The target is 50S ribosomal protein L30 from a Deltaproteobacteria bacterium.

Target sequence: MASLIKVTLKRSLSKCTERQRATLQGLGLRRRGGTKVLMDTREIRGMVVLMQHMLDVERFDGEDALRDSARLRKARASA

Starting nanobody, numbered sequentially along the chain: EVQLVESGGGLVQPGGSLRLSCAASGRNSEFELVGWFRQAPGKGRELVASIVSINGNTYYPDSVEGRFTISRDNAKRMVYLQMNSLRAEDTAVYYCAALEFISEDDRHSYWGQGTQVTVSS

All structures and binding effects described here are computed, not measured.

The first step swaps binder Tyr59 to Asp in CDR2 and Glu104 to Gly in CDR3. Tyr59 packs against target Met1 and hydrogen-bonds to its backbone, while the Glu104 backbone bonds to target Lys6. Predicted binding is weaker, so the starting design remains the template, the best design so far. Gly104 keeps its bond and Asp59 bonds to target Ala2, but lost packing on Met1 and a broken salt bridge from binder Asp106 to target Arg71 may be costly.

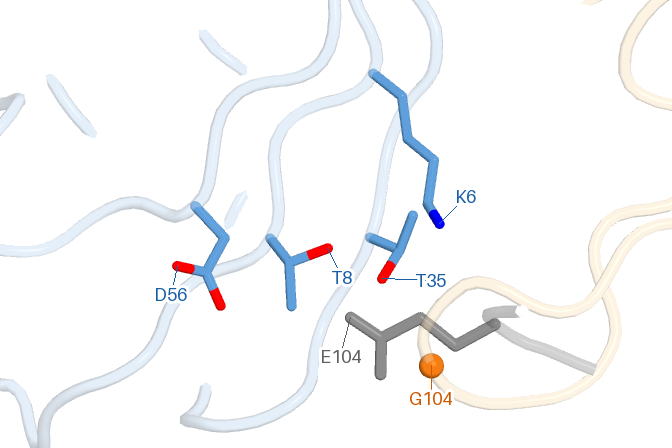
Glu104 to Gly near target Lys6, Thr8, Thr35 and Asp56, with the old side chain gray, the new one orange and target residues blue. Only one of the repeated predictions is pictured each time, with dashes for its possible hydrogen bonds; the description keeps to bonds found in a majority of the models.

Next come Asp105 to Glu and Ser109 to Arg in CDR3. Asp105 pairs backbones with target Lys74, and Ser109 hydrogen-bonds to the backbone of target Leu66, Asp68 and Ser69. The modelled interface deteriorates. The variant cannot be placed with confidence, though arginine may be too long for a site so near the target backbone.

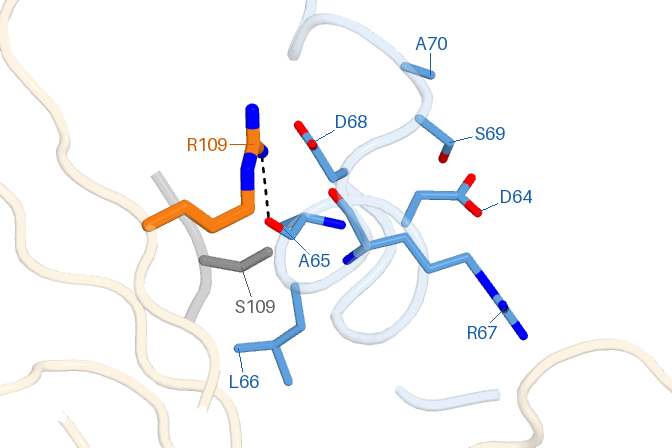
Ser109 to Arg beside target residues Asp64 through Ala70.

Binder Ile102 to Leu and His108 to Ile replace two residues resting on target Arg71, the histidine also bonding to the backbone of target Ser69. The pair is predicted to weaken binding greatly. No reliable pose emerges; isoleucine's inability to make that side-chain bond is one possible cause.

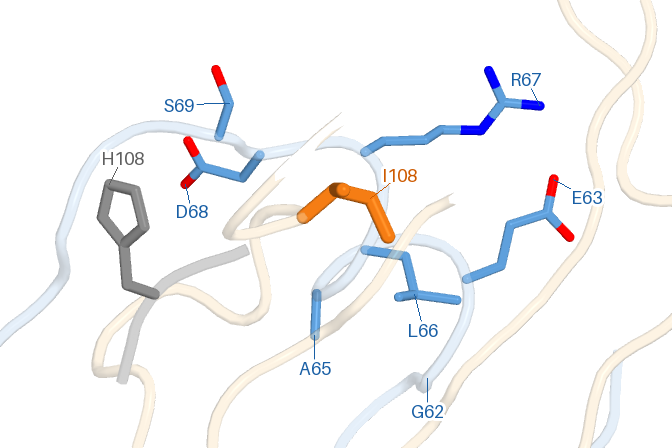
His108 to Ile near target Leu66 through Ser69, with the variant laid onto the earlier pose.

Asp106 to Glu lengthens the binder's salt-bridge partner for target Arg71, and Ser109 to Lys replaces the serine bonded to the target backbone. Predicted binding is far weaker. The pose is again uncertain, consistent with a long, positive side chain being ill-suited to position 109.

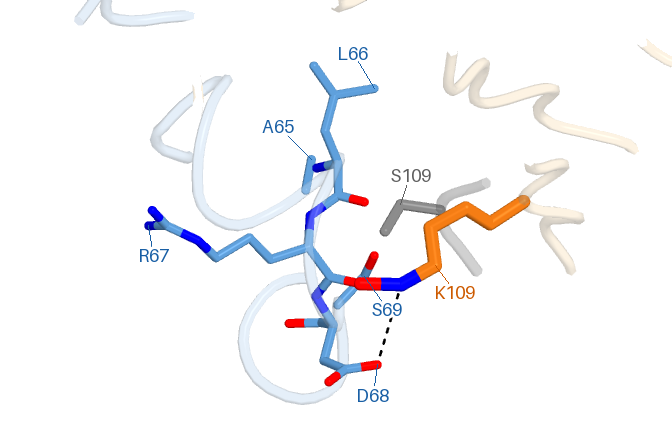
Ser109 to Lys beside target Ala65 through Ser69.

The following step combines Ser50 to Leu, at a CDR2 position that only grazes target Met1, with Ser109 to Asn at the same backbone-binding site. The modelled interface improves, and both swaps enter the template. Leu50 packs on target Ala2 and Gly62, while Asn109 bonds to the backbone of target Ala65 and Leu66. Added nonpolar contact and a compact amide may both contribute.

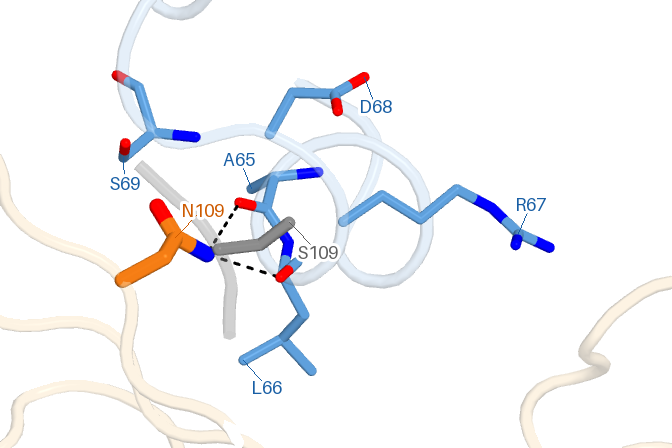
Ser109 to Asn beside target Ala65 through Ser69.

Val34 to Leu alters a CDR1 residue that just brushes target Leu66, and Asp106 to Glu alters one that now lacks a steady partner. Predicted binding is about the same, and the template stands. Neither residue gains a contact, which probably explains the indifference.

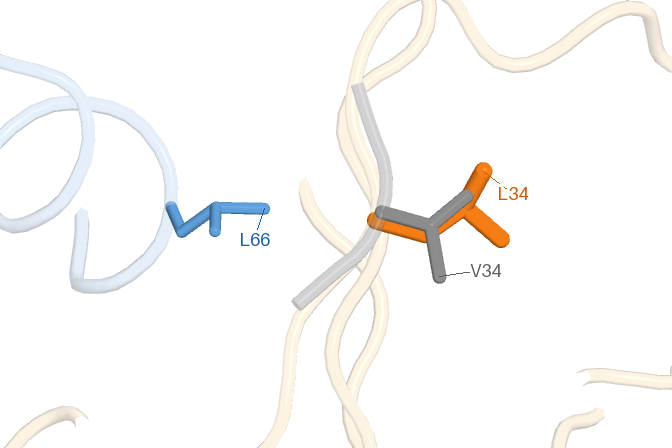
Val34 to Leu near target Leu66.

Binder Thr58 to Trp and Ala98 to Phe put aromatic rings where small residues skim target Met39 and Leu66, respectively. This is expected to hurt binding badly. Neither ring adds packing, and binder Ile54 loses target Gly28. The contacts hardly explain so large an effect, though the bulk might strain the nanobody itself.

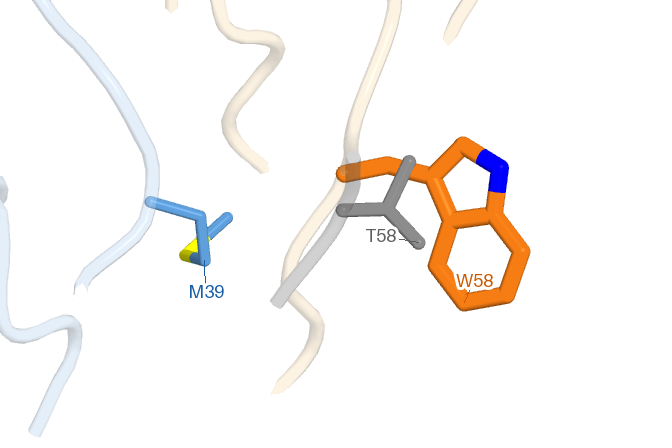
Thr58 to Trp near target Met39.

Leu50 to Arg replaces the binder's contact with target Ala2 and Gly62, and Arg107 to Ile its contact with target Leu72. The variant is predicted to bind more weakly. Ile107 reaches target Val37, Ser69, Leu72 and Arg73, but the pose shifts and Arg50 keeps only Ala2. A charged side chain may fit poorly on the patch that leucine covers.

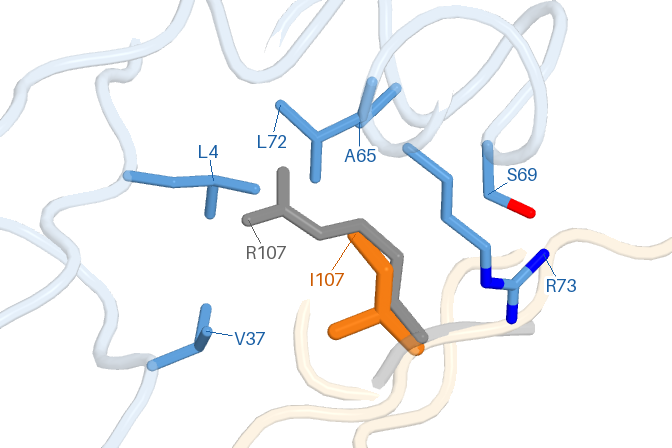
Arg107 to Ile near target Val37, Ser69, Leu72 and Arg73, with the old binder laid onto the new pose.

In CDR3, Phe101 to Leu trims a residue lying against target Lys6, Thr35 and Val37, and Arg107 to Pro replaces the one on target Leu72. Together they are predicted to strengthen binding, and both are carried forward. Leu101 retains only Lys6, but Pro107 packs on target Ser69, Leu72 and Arg73, with backbone hydrogen bonds to Ser69 and Arg73. Binder Glu32 also gains a salt bridge to target Lys36 and a bond to the Val37 backbone. Proline may hold the loop in a favorable shape.

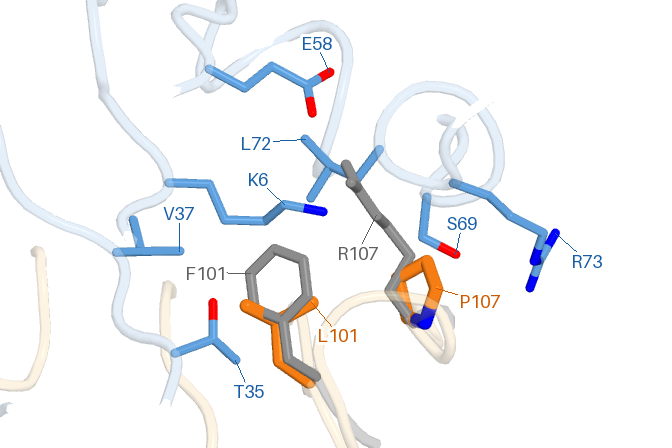
Arg107 to Pro and Phe101 to Leu near target Lys6, Thr35, Val37, Ser69, Leu72 and Arg73.

Ala98 to Lys and Asp106 to Ala involve binder residues in only glancing contact with target Leu66 and Arg73, respectively. The modelled interface deteriorates sharply. Neither replacement holds a contact, and packing on target Ala2, Leu38 and Arg67 is lost elsewhere. Given the similar result with phenylalanine, position 98 may need to stay small.

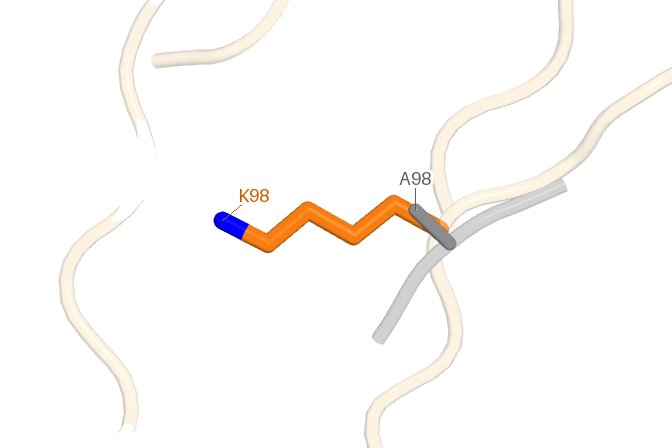
Ala98 to Lys, with the old binder laid onto the new pose and no target residue close enough to draw.

Leu33 to Val shortens a CDR1 residue touching target Leu4, Gly62 and Leu66, while Pro107 to Tyr replaces the proline along target Ser69, Leu72 and Arg73. Predicted binding barely moves, and neither swap is kept. Val33 trades Gly62 for target Val37, and Tyr107 gives up Ser69 but hydrogen-bonds to target Lys6. Gains and losses appear to balance.

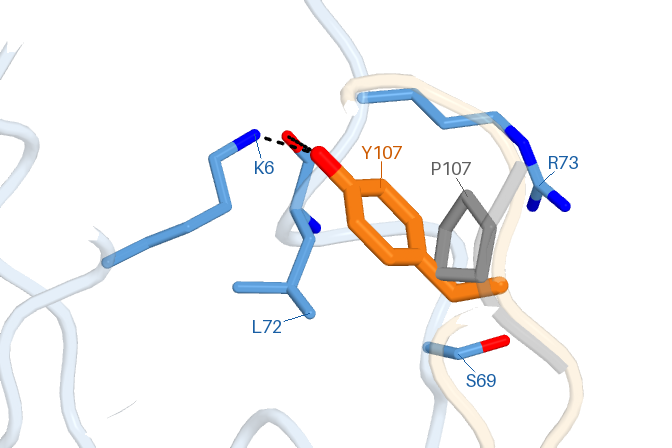
Pro107 to Tyr near target Lys6, Ser69, Leu72 and Arg73.

Another step pairs Ile54 to Val with Glu104 to Pro. Binder Ile54 packs on target Gly28, Lys36 and Leu38; Glu104 bonds to target Lys6 and now forms salt bridges with Lys10 and Lys74, though it sits near the like-charged Asp56. The modelled interface is essentially unchanged, as is the template. Val54 lets go of Gly28, and Pro104 keeps the backbone bond to Lys6 while packing on target Thr35. Relief of repulsion may offset the lost salt bridges.

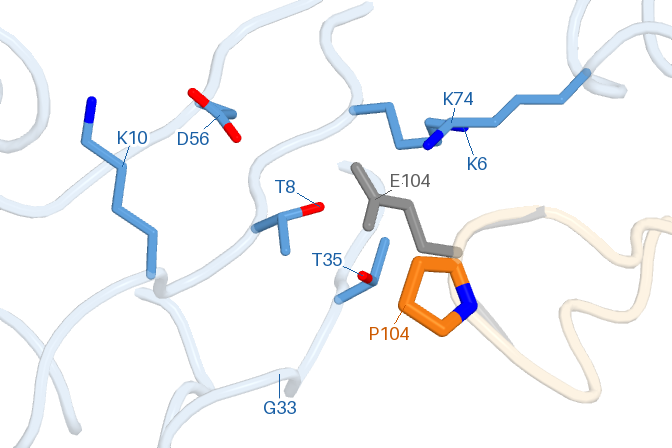
Glu104 to Pro near target Lys6, Lys10, Thr35, Asp56 and Lys74.

Leu33 to Phe enlarges the binder residue on target Leu4, Gly62 and Leu66, and Thr58 to Pro changes one at the fringe of target Met39. The variant is predicted to bind about as tightly and is not adopted. Phe33 adds target Val37 and Phe60, but binder Leu50 loses Ala2 and Leu66, suggesting that packing is mostly redistributed.

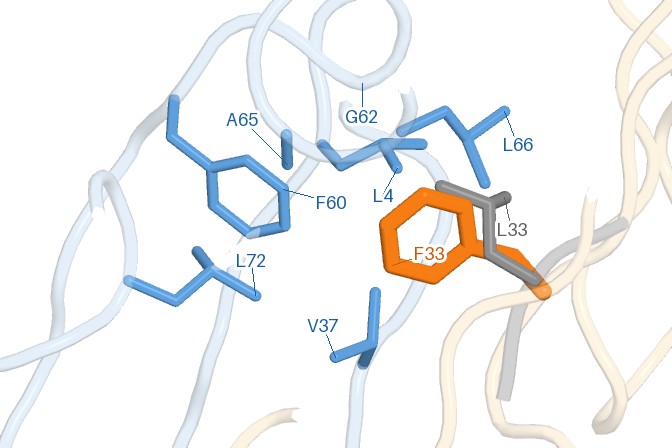
Leu33 to Phe near target Leu4, Val37, Phe60, Gly62 and Leu66.

Ile54 to Val, at the contact with target Gly28, Lys36 and Leu38, returns alongside Asp105 to Asn, at a binder position loosely touching target Arg73 and Lys74. Predicted binding is stronger, and the template takes both swaps. Val54 holds Lys36 and Leu38, while Asn105 packs on Arg73 and bonds to the Lys74 backbone. The amide, which unlike aspartate can donate a hydrogen bond, is a plausible source of the gain, though it is never tested alone.

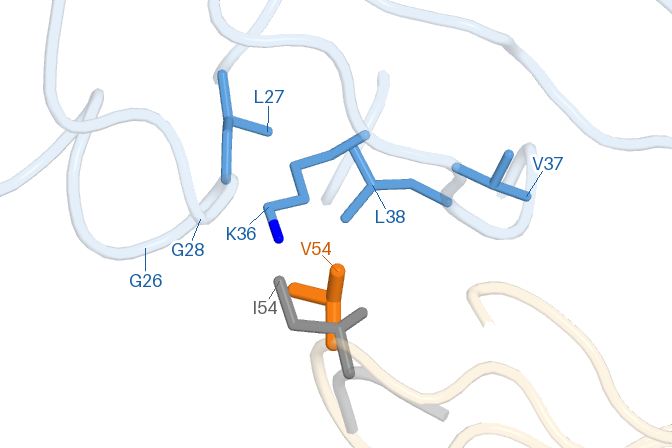
Ile54 to Val near target Gly28, Lys36 and Leu38.

Binder Asn57 to Trp replaces a residue resting on target Met39, and Glu104 to Leu removes the acid that engages target Lys6, Lys10 and Lys74. The design is predicted to bind much more weakly. Trp57 finds no additional partner, Leu104 has no steady contact, and binder Asn105 loses its bond to Lys74. This part of CDR3 may be coming loose.

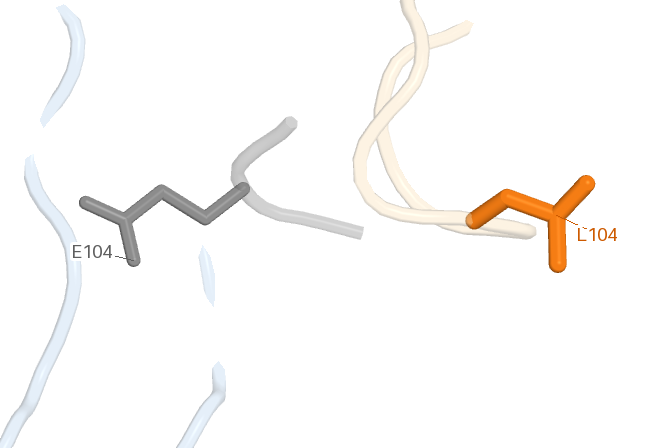
Glu104 to Leu, with the old binder laid onto the new pose and no target residue close enough to draw.

Glu104 to Leu, at the same cluster of target lysines, is then combined with Glu32 to Val, which removes the CDR1 acid bound to target Lys36 and the Val37 backbone. A large loss of binding is predicted. Val32 merely packs on Val37, and Leu104 on target Gly33. Both positions lose their salt bridges and hydrogen bonds, and unlike proline, leucine fails to preserve the backbone bond to Lys6.

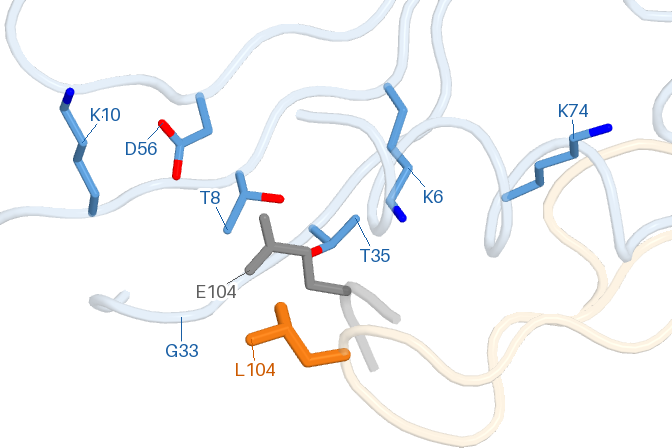
Glu104 to Leu near target Lys6, Lys10, Gly33, Asp56 and Lys74.

Val52 to Leu extends a CDR2 residue on target Leu38 and Met39, and His108 to Ser shrinks a CDR3 residue now only brushing target Ser69. The modelled interface deteriorates markedly. Leu52 reaches further, to target Leu4 and Val37, but binder Glu32 loses its salt bridge and hydrogen bond. The leucine may crowd it out, although a role for the histidine cannot be excluded.

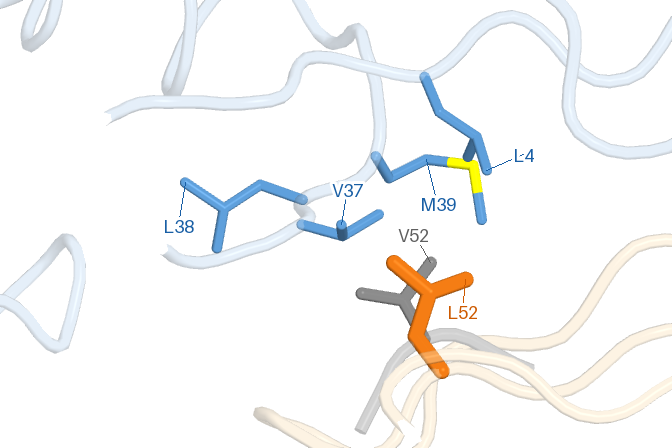
Val52 to Leu near target Leu4, Val37, Leu38 and Met39.

Asn105 to Gln and Asn109 to Thr alter the binder amides that bond to target Lys74 and to target Leu66, Arg67 and Ser69, respectively. These swaps are expected to hurt binding. Gln105 makes only faint contact and Thr109 bonds to Leu66 alone, so asparagine's reach and geometry appear to suit both sites.

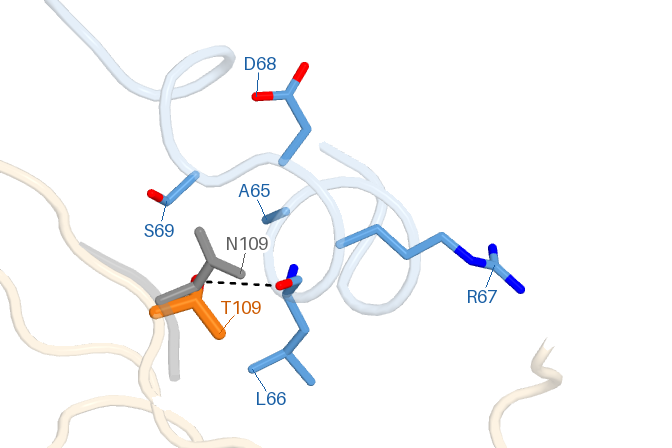
Asn109 to Thr beside target Ala65 through Ser69.

The best design overall carries Ser50 to Leu, Ile54 to Val, Phe101 to Leu, Asp105 to Asn, Arg107 to Pro and Ser109 to Asn. It is predicted to bind far more tightly than the starting nanobody, with a confidently modelled interface.

Final sequence: EVQLVESGGGLVQPGGSLRLSCAASGRNSEFELVGWFRQAPGKGRELVALIVSVNGNTYYPDSVEGRFTISRDNAKRMVYLQMNSLRAEDTAVYYCAALELISENDPHNYWGQGTQVTVSS

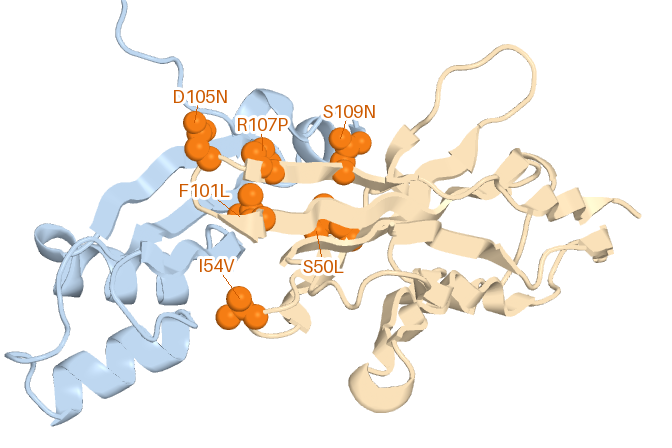
The final complex, with the target pale blue, the binder pale orange and side chains that differ from the start as orange spheres.

Although every step changes two residues, the predictions favor a consistent pattern. Nonpolar binder residues at 33 and 50 cover target Ala2, Leu4, Gly62 and Leu66, with some freedom of size at 33. Valines at 52 and 54 lie on target Leu38, Tyr59 holds target Met1, and framework Phe37, Arg45, Leu47 and Trp111 meet the target helix around Glu63 to Arg67. Asparagines at 105 and 109 bond to the target backbone, and proline or tyrosine at 107 packs on target Leu72 and Arg73. Binder Glu32 pairs with target Lys36, while glutamate or proline at 104 keeps the backbone bond to target Lys6. The predictions disfavor designs with long positive side chains at 50 or 109, bulk at 98, leucine at 104, or added packing that costs Glu32 its polar contacts.